Nanobody swaps against V-type ATP synthase subunit F

The target is bacterial V-type ATP synthase subunit F: MFNIAIIGDKDTIWPFKAFGFAVYPLKDINDANEMLKGMLNKNYSIIFVTEDVFKQCEQQIQEIQSLPLPAIVILPNNQGSQGIGQGRLQQILRRAVGSEIGQGT

The starting nanobody, numbered sequentially like the target, is: QVQLVESGGGSVQAGGSLRLSCAASGNTSSINAMGWFRQGPGKEREGVASIWLSGGSTYYTDSVKGRFTISQDNAKNTIYLQMNSLKPEDTAMYFCAGGPYFIVAGRIGSLYDYWGRGTQVTVSS

Modelled complex:
């Protein structure tokens, strides 16, 4: 099972649903901390966060940095869904799955 | 196209300090984050520290917090790792990495696109 999630504004993150990400759209950035807290209970291996979510949730993310999972990956503002081609996304997914199952050497 | 070049490795006695540098050259427009990884003898590669170049946010693995400091000089496209209070367990090949995403977990090195050749750090007791 692929345990990859993404949280951010709907327009940025919704296209990732087609690639198997669990998408968590926000209408109000002030809800980000509560939503991320709920996501941490769902055993995701990787959570992608948009830059504004990262800034809003920086304290919470700092508290979980030492945990082996999930990995928190910040998407820069200039790297939204329209800036990430399908081939690049597939590369990200393949590399993330490889690291999850210990294929790195 | 993109080249990452580490420097500053070497041998030092426990308790000593070293400063690593990693200079990025070429088309760095896709590099939004950089970091340091290390691989000790018989161990898997692990993340040590990373920095989000535009925002300045940093990450450190627990074993180096308070001893190591990552920093950047954007004018030179260079990051640094100041390593203080070095211990024998810090002995490893240290690699610079760069890519589009800021990564705050130590096992997801595969998301970095560019890697340096590494510089050896050896800490003797």
């Amino acid at each position: 099972m692929f345990n990859i999630a993404i949280i951010g504004d709907k327009d940025t993150i919704w296209p990732f649903k087609a690639f198997g990400f669990a998408v968590y759209p926000l209408k109000d950035i002030n809800d980000a901390n509560e939503m991320l807290k709920g996501m941490l209970n769902k055993n995701y291996s990787i959570i992608f966060v948009t830059e504004d979510v990262f800034k809003q949730c920086e304290q919470q993310i700092q508290e979980i940095q030492s945990l082996p999972l999930p990995a928190i990956v910040i998407l820069p503002n200039n790297q939204g869904s329209q800036g990430i081609g399908q081939g690049r996304l597939q590369q990200i997914l393949r590399r993330a799955v490889g690291s999850e199952i210990g294929q790195g050497t | 196209q993109v080249q990452l070049v580490e420097s500053g490795g070497g041998s030092v006695q426990a308790g000593g300090s070293l400063r690593l540098s990693c200079a990025a050259s070429g088309n760095t427009s896709s590099i939004n984050a950089m970091g340091w990884f290390r691989q000790g003898p018989g161990k898997e590669r692990e993340g040590v520290a990373s920095i989000w170049l535009s925002g300045g946010s940093t990450y450190y693995t627990d074993s180096v917090k308070g001893r190591f400091t990552i920093s950047q000089d954007n004018a030179k496209n260079t990051i640094y790792l100041q390593m203080n209070s070095l211990k024998p367990e810090d002995t490893a090949m240290y690699f610079c990495a760069g890519g589009p995403y800021f990564i705050v977990a130590g096992r997801i090195g595969s998301l970095y696109d560019y890697w340096g050749r590494g510089t050896q750090v050896t800490v003797s007791s």

All structures and binding effects here are computed by a model rather than measured.

1. What does Ser110Gly do in the nanobody's CDR3, when the starting design has no reliably predicted pose? The modelled interaction stays about the same. The mutant cannot be placed reliably either, so the start remains the working design.

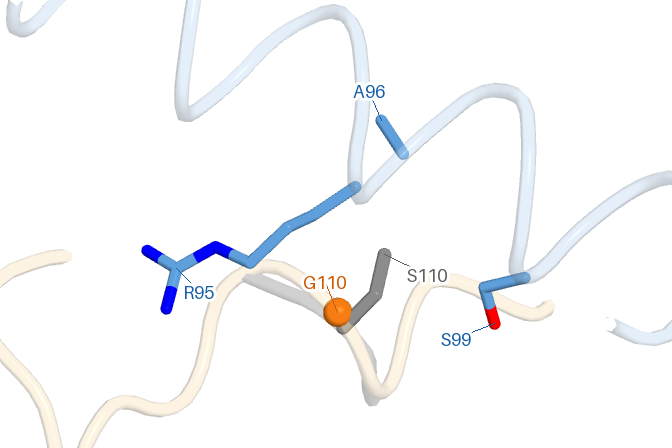
Ser110Gly is shown near Arg95, Ala96 and Ser99, with the old side chain gray, the new one orange and target residues blue. Dashes in these pictures mark polar contacts in a single prediction; some don't hold up in repeat predictions, and the text doesn't count them.

2. What about Asn32Tyr in CDR1 with Tyr101Val, Gly106Asn and Ile108Asp in CDR3, none of which has a defined contact yet? The modelled interaction gets stronger, and this becomes the working design. Tyr32 hydrogen-bonds to the target's Glu51 and rests against Leu75 and Pro76, while Val101 meets the target's Val73. Asn106 and Asp108 make no lasting contact. Covering nonpolar surface plausibly helps, though the four swaps share the credit.

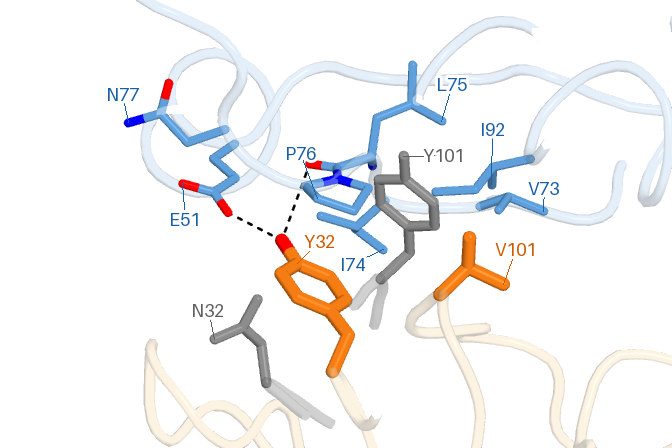
Tyr101Val and Asn32Tyr are shown with the target's Glu51, Val73, Leu75 and Pro76.

3. Does Ser110Gly matter now that this CDR3 serine hydrogen-bonds to the target's Ser99? The calculation sees little difference, and the swap is not kept. Glycine only grazes Ser99, suggesting that the bond is dispensable.

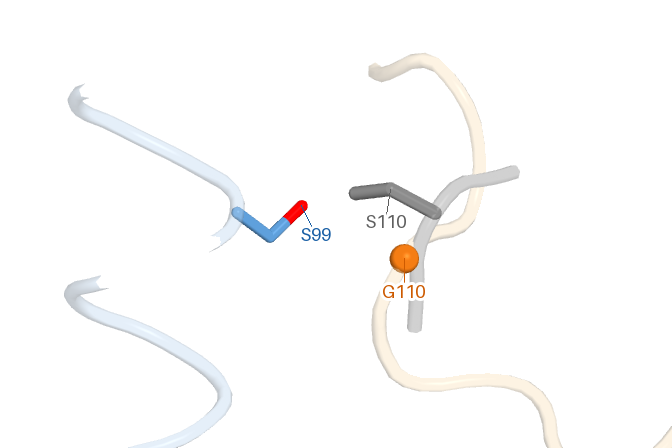
Ser110Gly is shown beside the target's Ser99.

4. How does Arg107Tyr fare, replacing a CDR3 arginine that just brushes the target's Leu67 and Pro68? The modelled interaction gets much stronger, making this the working design. Tyr107 lies against the target's Ile101, and the binder's Tyr32 and Ala105 gain the target's Ile74 and Ala71, respectively. An aromatic ring probably suits this nonpolar spot better than a flexible, charged chain.

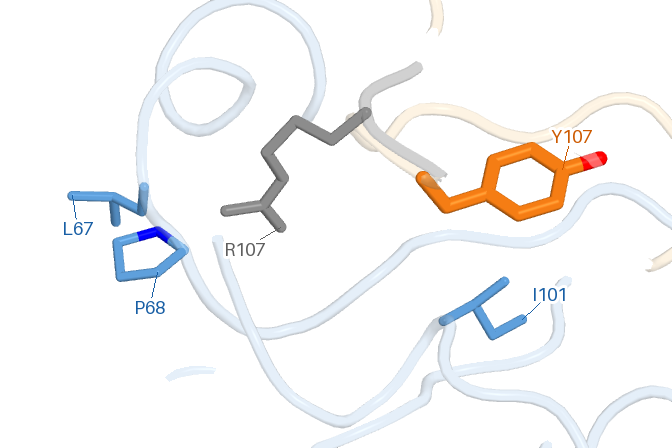
Arg107Tyr is shown with the target's Leu67, Pro68 and Ile101.

5. What follows from Ser57Val and Tyr59Arg in CDR2 plus Tyr107His and Leu111Asn in CDR3? The old residues contact, in order, the target's Phe54 and Glu58; Gln65; Ile101; and Arg95, Ala96 and Ser99. The calculation strongly disfavors the mutant. The pose moves, Val57 cannot hydrogen-bond to Glu58, and Asn111 hardly reaches the target. Arg59 bonds to the target's Gln65 and His107 to Glu100 and Gln103, but these polar contacts apparently cannot replace the lost packing.

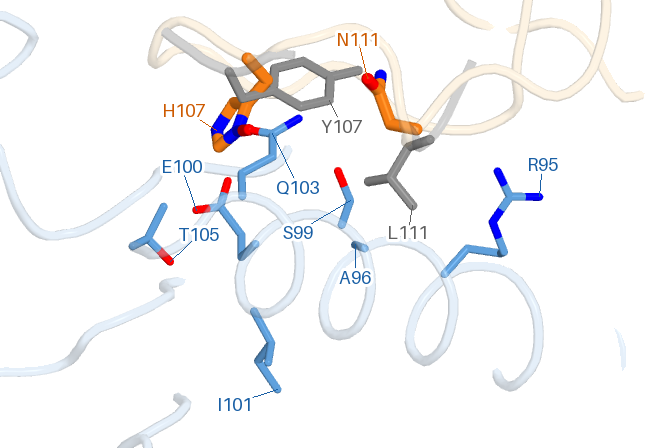
Leu111Asn and Tyr107His are shown with the target's Arg95, Ser99, Glu100, Ile101 and Gln103.

6. And Gly55Leu in CDR2 with Ala105Gly, Tyr107Arg and Ser110Asp in CDR3? Gly55 has no steady partner, Ala105 and Tyr107 touch the target's Ala71 and Ile101, and Ser110 skims its helix around Ser99. The modelled interaction weakens. In a shifted pose, Leu55 covers the target's Glu51, Phe54 and Lys55, but both CDR3 packing contacts vanish. Undoing the tyrosine at 107 is a likely contributor.

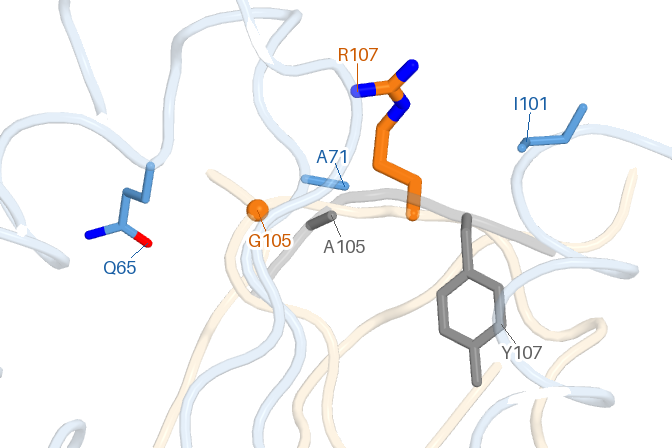
Tyr107Arg and Ala105Gly are shown with the target's Gln65, Ala71 and Ile101.

7. What happens with Trp52Leu and Ser57Arg in CDR2 and Leu111Phe and Asp113Thr in CDR3? The first pair sits on the target helix carrying Phe54, while Leu111 and Asp113 hold the target's Arg95, the aspartate by a salt bridge. The modelled interaction is far weaker, with no dependable pose. Disturbing both helices' partners at once may be too much, but no single swap can be blamed.

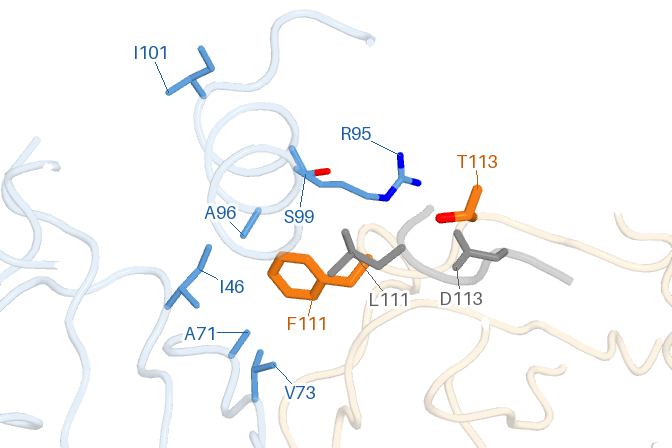
Leu111Phe and Asp113Thr are shown with the target's Arg95, Ala96 and Ser99.

8. What does Trp52Tyr do alone, where the CDR2 tryptophan spans the target's Glu51, Phe54 and Lys55? It is heavily disfavored by the calculation. Tyr52 hydrogen-bonds to Glu51 but leaves Phe54 and Lys55, and the binder's Tyr32 loses the target's Glu51 and Ile74. With these neighbors, the smaller ring seems to cover too little helix.

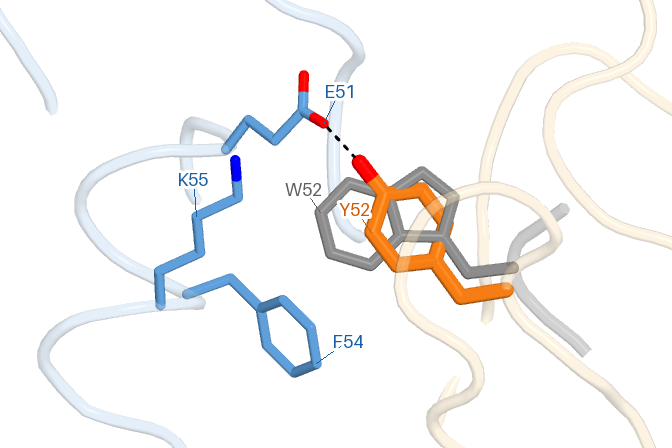
Trp52Tyr is shown with the target's Glu51, Phe54 and Lys55.

9. How do Tyr59His in CDR2 and Phe102Trp, Val104Ser and Ser110Gln in CDR3 perform? Tyr59 and Val104 touch the target's Gln65, Phe102 its Phe54 and Ile74, and Ser110 very little. The backbones of 102 and 104 also pair with the target's Ile74 and Ile72. The modelled interaction weakens sharply. The pairing survives and Gln110 engages the target's Arg95 and Ser99, but packing against Gln65 fades and the binder's Tyr32 loses contacts. Backbone bonds seem insufficient without well-fitting side chains.

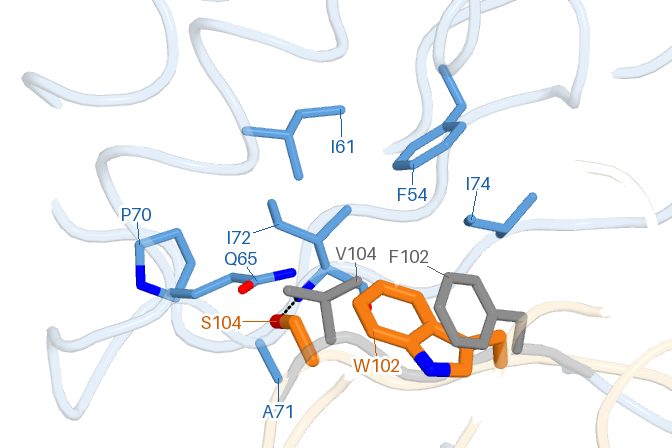
Phe102Trp and Val104Ser are shown with the target's Phe54, Gln65, Ile72 and Ile74.

10. What comes of Tyr32Asp in CDR1 with Phe102Ile, Asn106Asp and Tyr112Phe in CDR3? Tyr32 contacts the target's Glu51 and Ile74 through Pro76, Phe102 its Phe54 and Ile74, and the other two only skim the surface. The calculation disfavors this by a wide margin and finds no reliable pose. Removing two interface rings and putting an acid near Glu51 could both contribute.

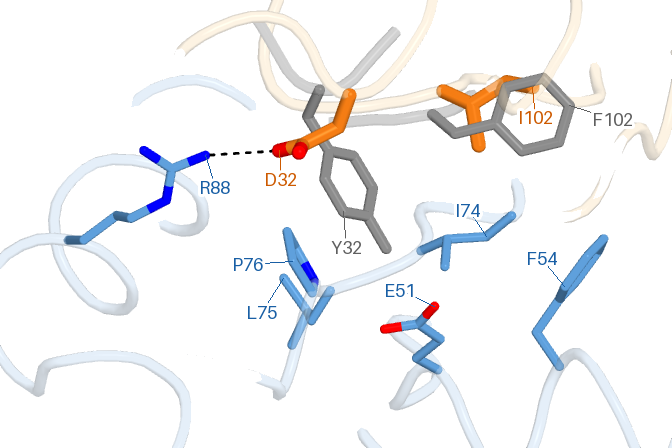
Tyr32Asp and Phe102Ile are shown with the target's Glu51, Phe54, Ile74 and Pro76.

11. Does Ala33Ser matter, at a CDR1 position with no steady target contact? The modelled interaction is essentially unchanged, and alanine stays. Serine finds no partner either and is probably small enough to fit.

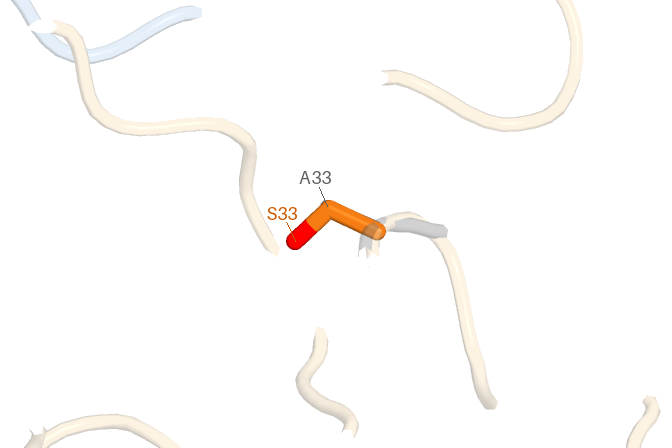
Ala33Ser is shown, with no target residue close enough to draw.

12. What about Ser30Ile and Tyr32Ile in CDR1 with Val101Leu and Phe102Arg in CDR3? Ser30 grazes the target's Arg88, while the others line its strand from Val73 to Leu75, also reaching Glu51 and Phe54. The modelled interaction gets weaker. The pose shifts and Leu101 adds the target's Ile92, but Ile32 gives up Glu51 and Arg102 gives up Phe54. Losing the two aromatic rings may outweigh the gain.

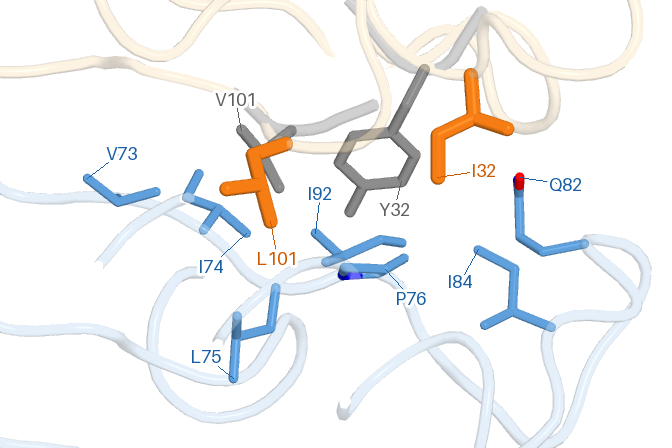
Val101Leu and Tyr32Ile are shown with the target's Val73, Pro76, Gln82 and Ile92.

13. How does Tyr59Met fare, given that this CDR2 ring leans on the target's Gln65? The calculation disfavors it. Methionine turns to the target's Phe54 and Gln62, and the binder's Tyr32 loses Ile74 and a bond to the Leu75 backbone. A rigid ring may seat the nanobody better.

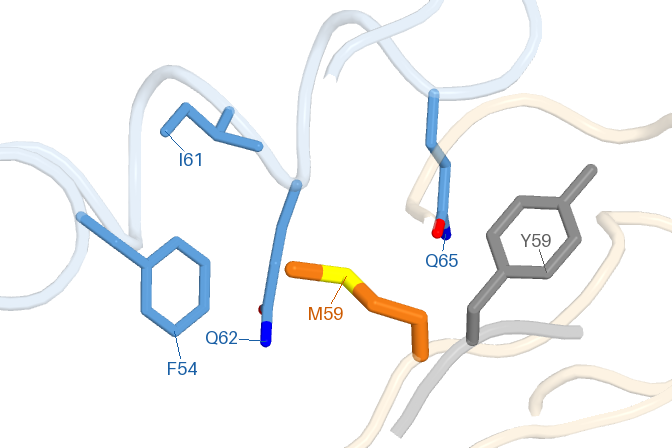
Tyr59Met is shown with the target's Phe54, Gln62 and Gln65.

14. What do Phe102Ala, Ser110Asn, Leu111Arg and Asp113Ser do in CDR3? Phe102 covers the target's Phe54 and Ile74, and the rest face its Arg95 helix. A much weaker modelled interaction results, without a trustworthy pose. Plausible causes include the missing ring, the lost salt bridge and a positive charge beside Arg95.

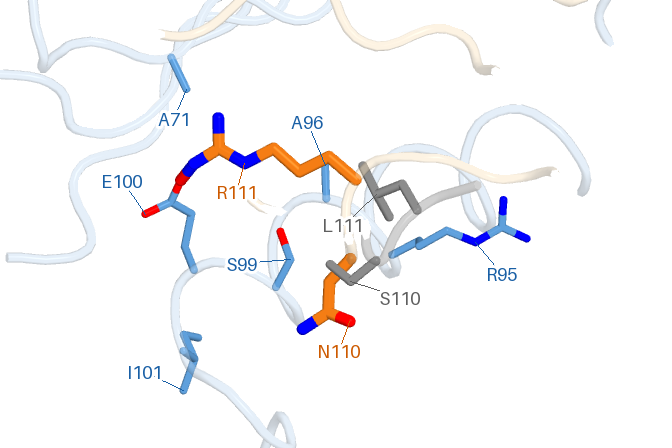
Leu111Arg and Ser110Asn are shown with the target's Arg95, Ala96, Ser99 and Glu100.

15. And Ala33Glu, at the CDR1 position that has no steady partner? The modelled interaction gets far weaker. Glu33 makes no lasting contact either, so direct contacts do not explain this. Its neighbor Tyr32 loses the target's Glu51 and Ile74, hinting that a long, charged side chain disturbs the loop where serine does not.

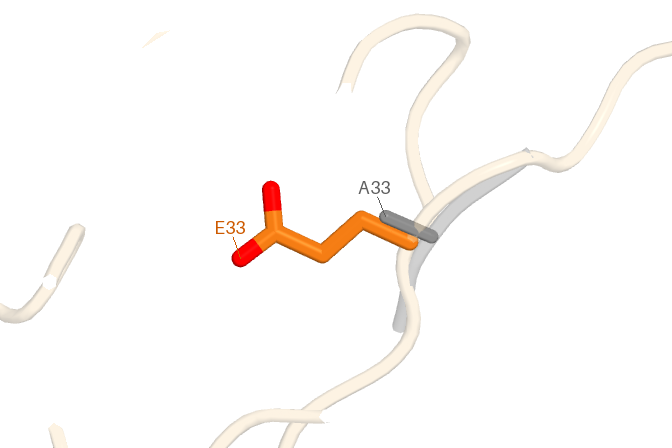
Ala33Glu is shown, with no target residue within drawing range.

16. What follows from Trp52Phe in CDR2 with Val104Pro, Asp108Gly and Tyr112Val in CDR3? Trp52 covers the target's Glu51, Phe54 and Lys55, Val104 pairs with its Ile72, Asp108 lies near its like-charged Glu100, and Tyr112 brushes its Arg95. The mutant is strongly disfavored by the calculation and has no settled pose. Proline lacks a backbone NH and may break the strand pairing, though it is not tested alone.

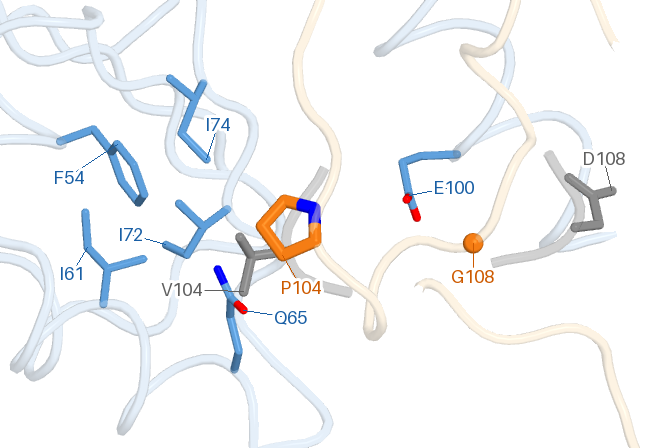
Val104Pro and Asp108Gly are shown with the target's Gln65, Ile72 and Glu100.

17. What happens with Trp52Tyr and Gly55Leu in CDR2 plus Gly109Pro and Ser110Gly in CDR3? Trp52 spans the target's Glu51, Phe54 and Lys55, while the others touch little or nothing. The modelled interaction strengthens, and this becomes the working design. In a shifted pose, Tyr52 bonds to the target's Glu51 and meets Ile74, Leu55 covers Glu51 and Phe54, and the Gly110 backbone bonds to Arg95. Pro109 has no steady partner. Tyr32 loses Glu51 and Ile74, as with Trp52Tyr alone, but leucine may now supply the missing helix coverage. The four swaps' shares remain unknown.

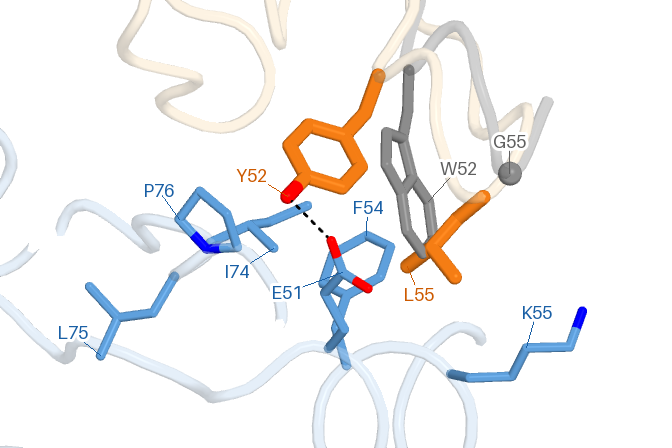
Trp52Tyr and Gly55Leu are shown with the target's Glu51, Phe54, Lys55 and Ile74.

The best design is mutant 17, which also carries the swaps of mutants 2 and 4. It has a confidently predicted interface and a far stronger modelled interaction than the start: QVQLVESGGGSVQAGGSLRLSCAASGNTSSIYAMGWFRQGPGKEREGVASIYLSLGSTYYTDSVKGRFTISQDNAKNTIYLQMNSLKPEDTAMYFCAGGPVFIVANYDPGLYDYWGRGTQVTVSS

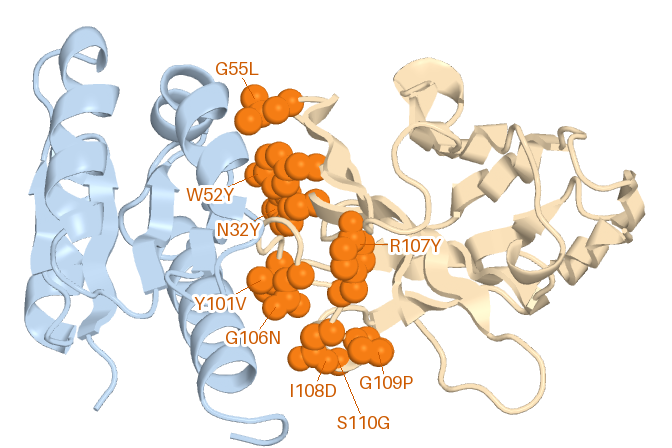
The final complex shows the target in pale blue, the binder in pale orange and side chains that differ from the start as orange spheres.

So what does this target want? The predictions favor a CDR3 whose backbone at 102 and 104 pairs with the target's Ile74 and Ile72, with nonpolar Val101, Phe102, Ile103 and Val104 covering that strand and the neighboring helices. They favor tyrosine over arginine at 107, although its Ile101 contact is not evident in the final pose. The target's Arg95 is met by an acid at 113, and its Ser99 by leucine at 111, while the binder's Asn106 and Asp108 hydrogen-bond to the target's Glu100 and Ser99.

On the helix running from the target's Glu51 to Gln65, the predictions favor Tyr52 accompanied by Leu55, hydrogen-bonding serines at 54 and 57, and tyrosine at 59. In CDR1 they favor Tyr32, which ends up against the target's Pro76 and Arg88, followed by a small residue.

They disfavor glutamate at 33, methionine at 59 and Trp52Tyr on its own. Judging only from combined swaps, they also argue against proline at 104, removing the rings at 32 and 102, and polar or charged replacements for Leu111.